Mutating a nanobody against a NIPSNAP protein

Our target is a NIPSNAP protein from Alphaproteobacteria: MPQIIEILLYKLTPGTGGAFFETMQSISVPLHKQNGIDVVWHGQSMHDPDGYGLIRAFADMPALEAAQSALYASEAWRAGPREAIVSRIVTATRIVIPMNADAVNGLRKQGYYAHSAGS

We start from this nanobody, numbered sequentially along its chain: DVQLVESGGGLVQPGGSLRLSCAASGRTGALIIMGWFRQAPGKEREFIGAIDVGSGTTYYALSEKGRFTISRDNSKNTLYLQMNSLRPEDTAVYYCAAGLWLGTEAEAYDYWGQGTLVTVSS

A model of the two together, with the target as the first chain:
């Protein structure tokens, strides 16, 4: 069945990419899953630790709009990761494209990327 | 940070028109969605509509479709609400909102203006 993916590209405040990844991995992505949102991939850009990518899948545009509206209006989002996420984003752009399930699964298998934080 | 400043509110007679403006400044590159809400006395904030900053796609609440038009001037980072055929029921404080995600609930938006009062009365 065809679905759509949203590809978000962020430029983050310099030096915050690692912390952003930790917030995404430990708080934001689990919260997405709890709200039925499929986070296909997220991570820092290999060439720029403060460049960030996020790929989410939805059945169609109405499903995307309803799911995002519900998540971002929720108390769990607003009292949880919102400030840490929103305050670090300097620019944001997105595209939404159709993608079949096999291609989505191929993206999912790539795993997440983060630069080493030196720990 | 992002700052939103509304202007253009005032007193108008029934059947009249007003154009509201919302100037955005600061980290406006982080904005994907901008929109309008209103709050009448004693009521909850009500979604009017929104625009995707990149694509220009507009979204309207069903009840406001046809009389109100949302537009944006990218070169000035300014959002507009053209309101026509105004009625006393349109009397409210009108708010500009912005963020990264579309929502019909006020809580989904990250940045808000101070509001501008529109009064429709003879």
């Amino acid at each position: 069945m065809p679905q759509i993916i949203e590809i978000l590209l962020y430029k983050l405040t310099p030096g915050t990419g690692g912390a952003f990844f930790e917030t995404m991995q430990s708080i934001s992505v689990p919260l997405h899953k709890q709200n039925g949102i499929d986070v296909v991939w997220h991570g820092q850009s290999m060439h720029d630790p403060d460049g960030y990518g996020l790929i989410r899948a939805f059945a169609d545009m109405p499903a995307l709009e309803a799911a995002q509206s519900a998540l971002y209006a929720s108390e769990a989002w607003r009292a949880g990761p919102r400030e840490a996420i929103v305050s670090r984003i300097v620019t944001a752009t997105r595209i939404v494209i159709p993608m079949n399930a096999d291609a989505v699964n191929g993206l999912r298998k790539q795993g997440y990327y983060a630069h080493s934080a030196g720990s | 940070d992002v700052q939103l400043v509304e202007s253009g509110g005032g007193l108008v007679q029934p059947g009249g028109s007003l154009r509201l403006s919302c100037a955005a400044s600061g980290r406006t590159g982080a904005l994907i969605i901008m929109g309008w809400f209103r709050q009448a006395p004693g009521k909850e904030r009500e979604f009017i509509g929104a625009i995707d900053v990149g694509s220009g796609t507009t979204y309207y609440a069903l009840s406001e479709k046809g009389r109100f038009t949302i537009s944006r001037d990218n070169s000035k980072n300014t959002l507009y609400l053209q309101m026509n055929s105004l009625r006393p029921e349109d009397t409210a404080v009108y708010y500009c909102a912005a963020g990264l995600w579309l929502g019909t609930e006020a809580e989904a938006y990250d940045y808000w203006g101070q509001g501008t009062l529109v009064t429709v009365s003879s």

Every structure and binding effect we discuss is computed rather than measured.

We begin with Y111L in the nanobody's CDR3, and computed binding goes down sharply. Y111 only grazes the target's V86, and leucine makes no steady contact. The binder's R27 also loses its hydrogen bond to the backbone of target I89, so the tyrosine may help position the loops. The starting design remains our reference, the best so far and the one we build on.

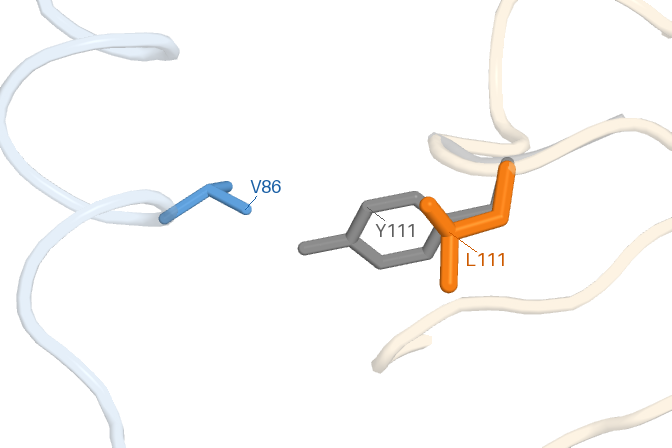
Y111L beside target V86, with the old side chain gray, the new one orange and target residues blue. Dashes in these pictures mark polar contacts in a single prediction; some don't hold up in repeat predictions, and the text doesn't count them.

Next comes I32D in CDR1, which ranks lower. Isoleucine rests against A92 and R94 on a target strand. Aspartate forms a salt bridge with R94 but lets go of A92. Although the binder's W101 gains contacts, the new charge apparently cannot make up for the lost nonpolar packing.

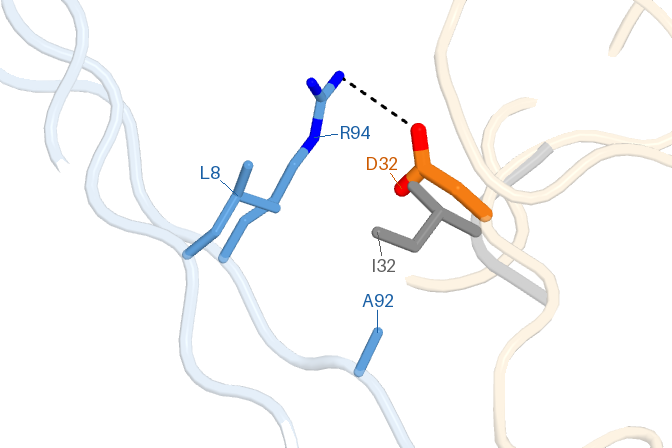
I32D with target residues L8, A92 and R94.

Round three, D52F+E107D, is predicted to be strongly deleterious. In the reference, D52 in CDR2 forms a salt bridge with target R94, while E107 in CDR3 lies against target A73 and R78. One mutation removes a charge and the other shortens a side chain, but the variant cannot be placed reliably, and we cannot separate their effects.

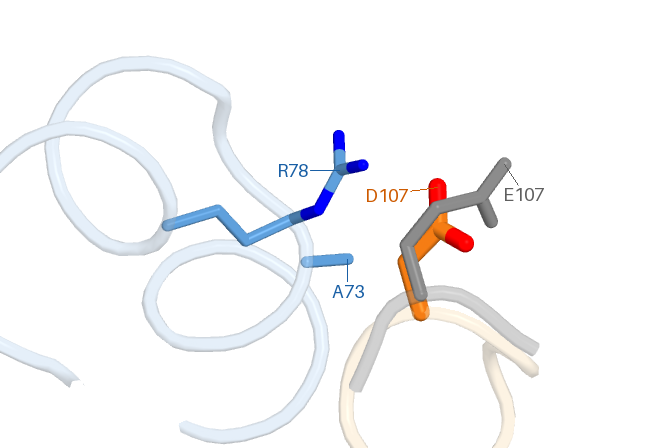
E107D with target residues A73 and R78.

With A30W+Y59R, the design comes out behind in the prediction. In CDR1, tryptophan keeps alanine's contact with target I89 and its backbone hydrogen bond to V90, and adds V86 and T91. In CDR2, arginine lies against target E65 as tyrosine does, and adds a salt bridge. These apparent gains do not explain the result.

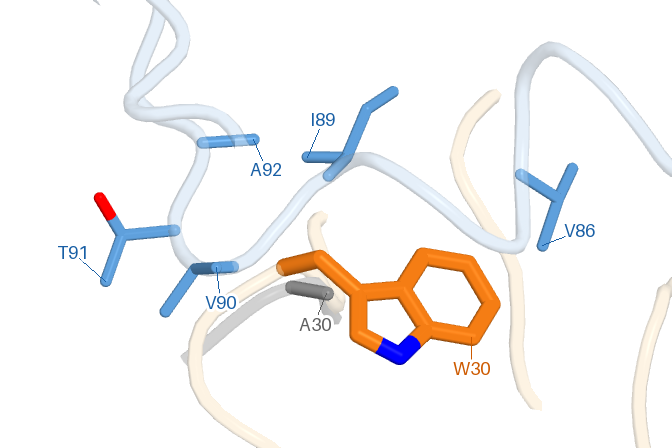
A30W with target residues V86, I89, V90, T91 and A92.

Now we try A30M+I32F+E107Y+D110W, and it ranks far lower. All four side chains grow: two facing the target around I89, A92 and R94, and two facing its helical A73, R78 and V86. Tryptophan also cannot replace D110's salt bridge to target R82. Crowding is plausible, but we have no dependable model of this complex.

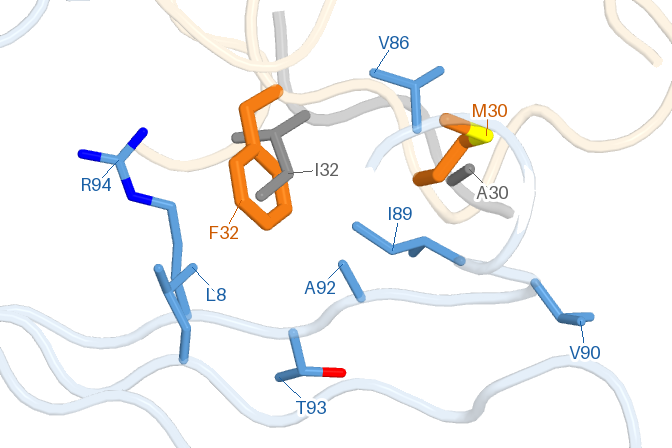
I32F and A30M with target residues including I89, V90, A92 and R94.

In round six, Y59K+W101F, computed binding goes up. In CDR3, phenylalanine gives up tryptophan's hydrogen bond to target Y72, keeps the packing against Y72, W77 and V86, and adds I85. The smaller ring may suit this hydrophobic patch. Lysine only brushes target E65, where tyrosine makes fuller contact. Meanwhile, the binder's L100 reaches target V86, and its L102 shifts from target E65 to Q68. Either mutation could be responsible, and both enter the new reference.

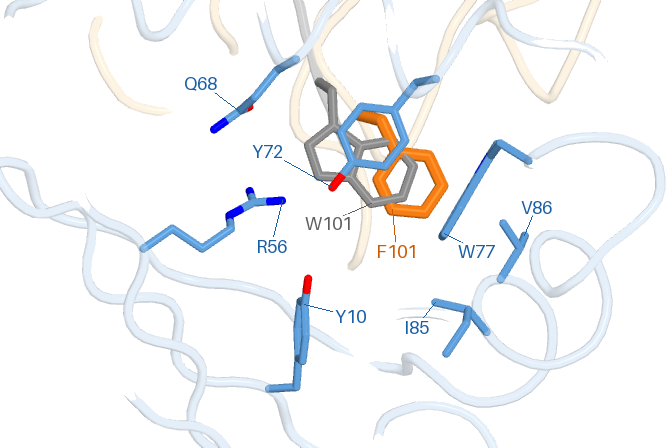
W101F with target residues including Y72, W77, I85 and V86.

A108F, also in CDR3, is computed to be highly unfavorable. Alanine sits against target Y72 and A73; phenylalanine keeps both and adds S69. But the binder's L102, T104 and E105 lose their respective contacts with target Q68, S69 and A73. The ring probably pries the loop away from this helix.

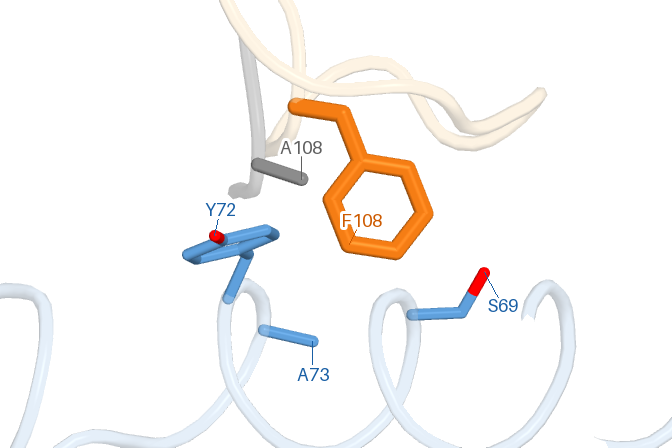
A108F with target residues S69, Y72 and A73.

The combination G29Y+A30S+F101Q+E105S falls far behind in the prediction. In the reference, G29 and A30 make backbone hydrogen bonds to the target strand, E105 touches target A73, and F101 occupies the hydrophobic patch. Polar glutamine seems a poor substitute for that ring, though with four changes and an uncertain pose, this remains a guess.

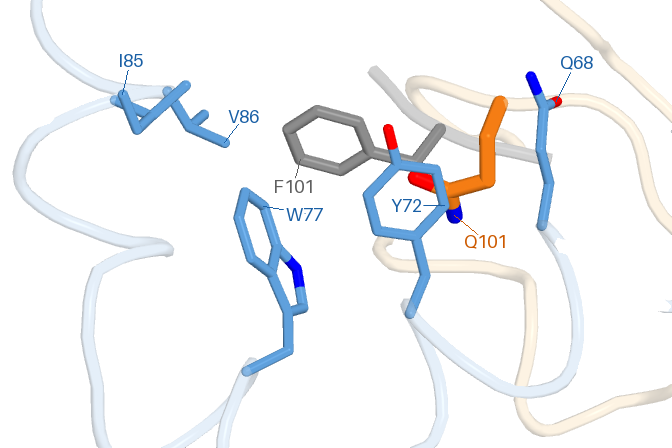
F101Q with target residues Q68, Y72, W77, I85 and V86.

Round nine is L102F alone, and it is predicted to be beneficial. Where leucine touches target Q68, phenylalanine spans E65, Q68 and S69, suggesting that a broad ring covers this helix face better. The binder's K59 also settles against target E65, and its T104 hydrogen bonds to target S69. We carry F102 into the reference.

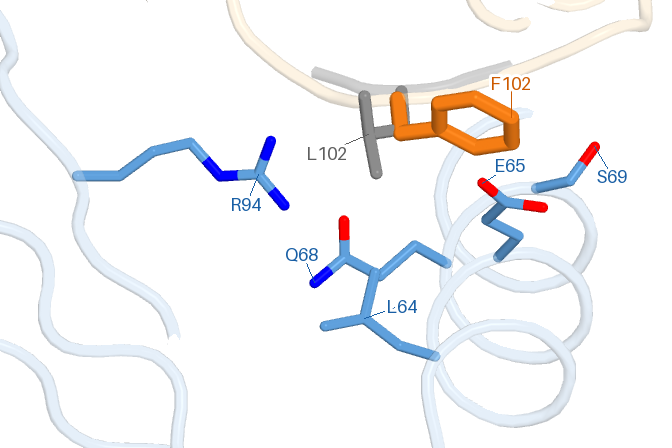
L102F with target residues L64, E65, Q68, S69 and R94.

Back in CDR1, R27G+G29I sends computed binding down steeply. R27 in the reference hydrogen bonds to the backbone of target V86 and I89 and leans on V90, while G29 pairs with the backbone of target A92. Losing the arginine could remove an anchor, and branched isoleucine could disturb the pairing, but the variant's placement is too uncertain to tell.

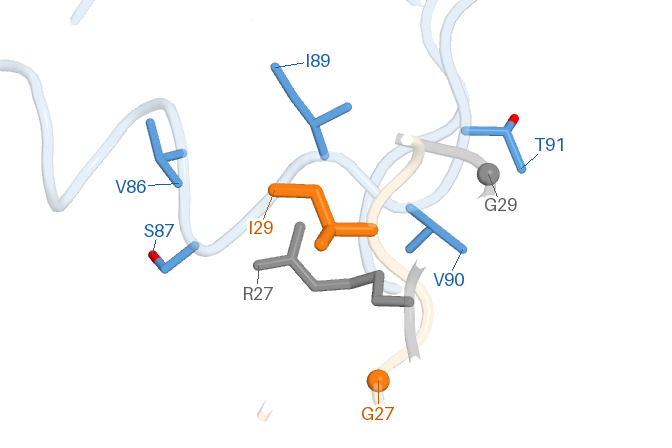
R27G+G29I laid onto the reference pose, with target residues V86, S87, I89, V90 and T91.

A30M+D52N ranks much lower than the reference. Methionine preserves alanine's contacts with target I89 and V90. Asparagine, though similar in shape to aspartate, loses the salt bridge and scarcely meets target R94. CDR3 also sheds contacts with target V86 and S69. The missing charge is the likelier cause, although it is not tested alone.

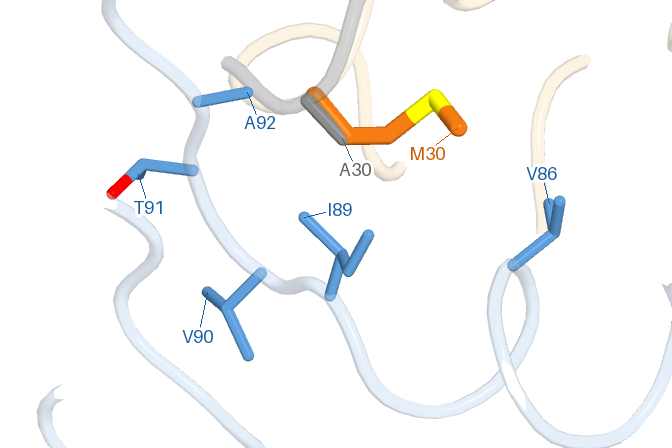
A30M with target residues V86, I89, V90, T91 and A92.

For A30V+D52Q+G103L+A108I, the computed effect is strongly unfavorable. Valine adds branching beside target I89, and glutamine removes the charge facing R94. Bulky side chains replace G103, which skims target S69, and A108, which adjoins target Y72 and A73. No trustworthy pose emerges, but earlier rounds make the lost charge and the bulk at 108 reasonable suspects.

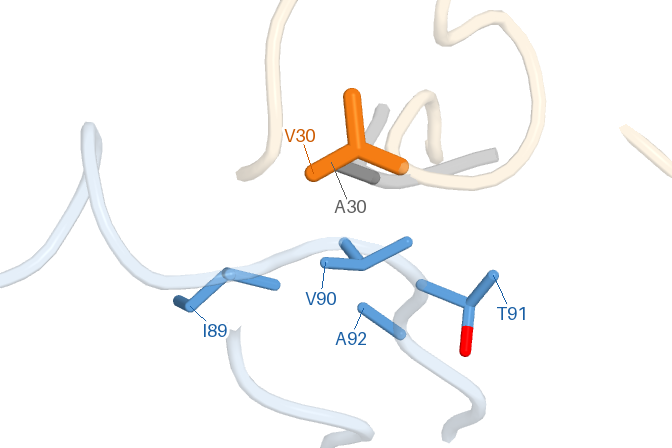
A30V with target residues I89, V90, T91 and A92.

Round thirteen, G29L+A30M+I32L+G103S, comes out ahead in the prediction. L29 keeps the backbone hydrogen bond to target A92 and adds packing against T91. M30 retains target I89 and also reaches T91, but loses the backbone bond to V90. L32 covers target A92 and R94, as isoleucine does.

In CDR3, S103 turns glycine's glancing contact with target S69 into packing and a hydrogen bond. The binder's F101 trades target W77 for L8, R56 and Q68, while its L100 leaves target V86 and I89. Better coverage of the strand and the small polar serine may both help, but none of the four mutations is isolated. All join the reference.

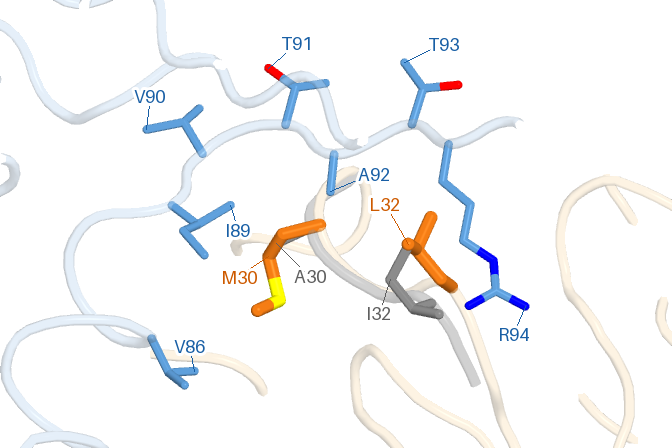
A30M and I32L with target residues including I89, T91, A92 and R94.

R27Y+D110S is predicted to be severely deleterious. In the reference, R27 still bonds to the backbone of target V86 and I89 and touches S87, while D110 rests on target V86, now without its salt bridge to R82. Tyrosine probably cannot reproduce arginine's hydrogen bonds, though we lack a reliable structure to check.

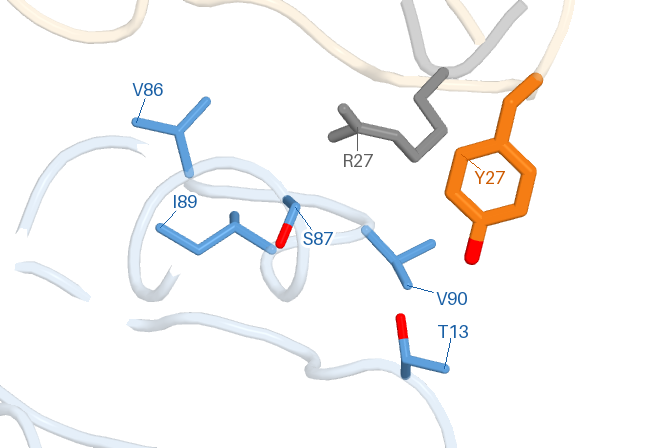
R27Y with target residues T13, V86, S87, I89 and V90.

With M30V+L32Y+F102L+E107D, computed binding drops a long way. This shortens M30 beside target I89 and T91, enlarges L32 beside target A92 and R94, removes the ring at target E65, and shortens the reach to target A73 and R78. The new contacts are unresolved, but undoing the favorable L102F may contribute.

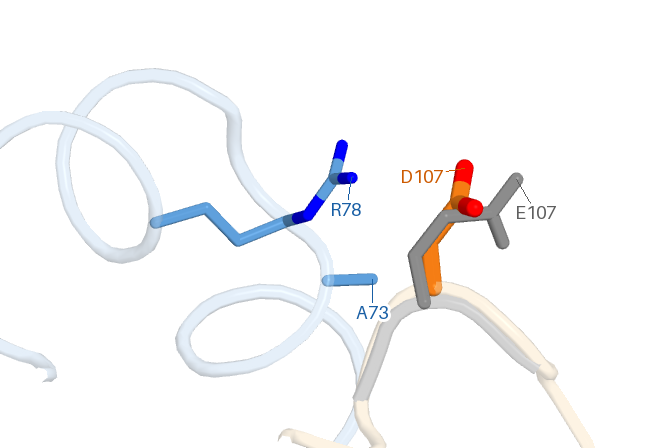
E107D beside the target's A73 and R78.

The best design is therefore that of round thirteen, G29L+A30M+I32L+Y59K+W101F+L102F+G103S, which ranks far higher than the start and has a confidently predicted interface: DVQLVESGGGLVQPGGSLRLSCAASGRTLMLLIMGWFRQAPGKEREFIGAIDVGSGTTKYALSEKGRFTISRDNSKNTLYLQMNSLRPEDTAVYYCAAGLFFSTEAEAYDYWGQGTLVTVSS

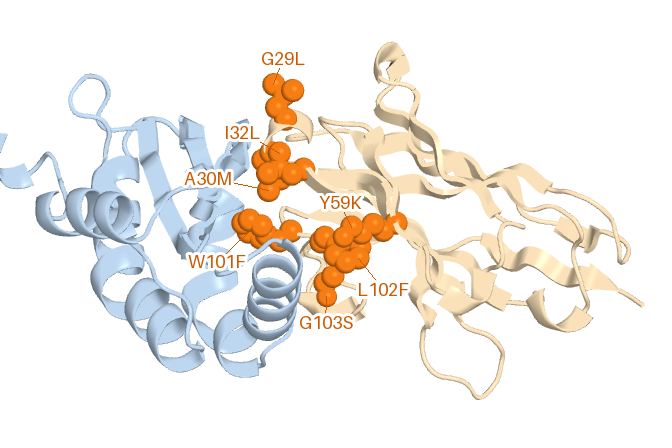
The whole final complex, with the target pale blue, the binder pale orange and side chains that differ from the start as orange spheres.

So what does this target want? Around its strand, the predictions favor a CDR1 with arginine at 27 to hydrogen bond to the target backbone, and nonpolar leucine, methionine and leucine at 29, 30 and 32 to cover target I89, T91, A92 and R94. Along its helices, they favor phenylalanines at binder positions 101 and 102, with the clearest evidence for 102. These go with a small hydrogen bonding serine at 103 facing target S69, a compact alanine at 108, and lysine at 59, which ends up in a salt bridge with target E65.

The predictions also favor keeping the binder's Y111 and, less directly, D52, E107 and D110. Those three are changed only in combinations, and D52 is not among the final contacts. Avoid aspartate at 32 and bulk at 108, and be wary of replacing R27 or making 101 polar. Judge each mutation across the whole interface, because a side chain can gain contacts while its neighbors lose theirs and computed binding goes down.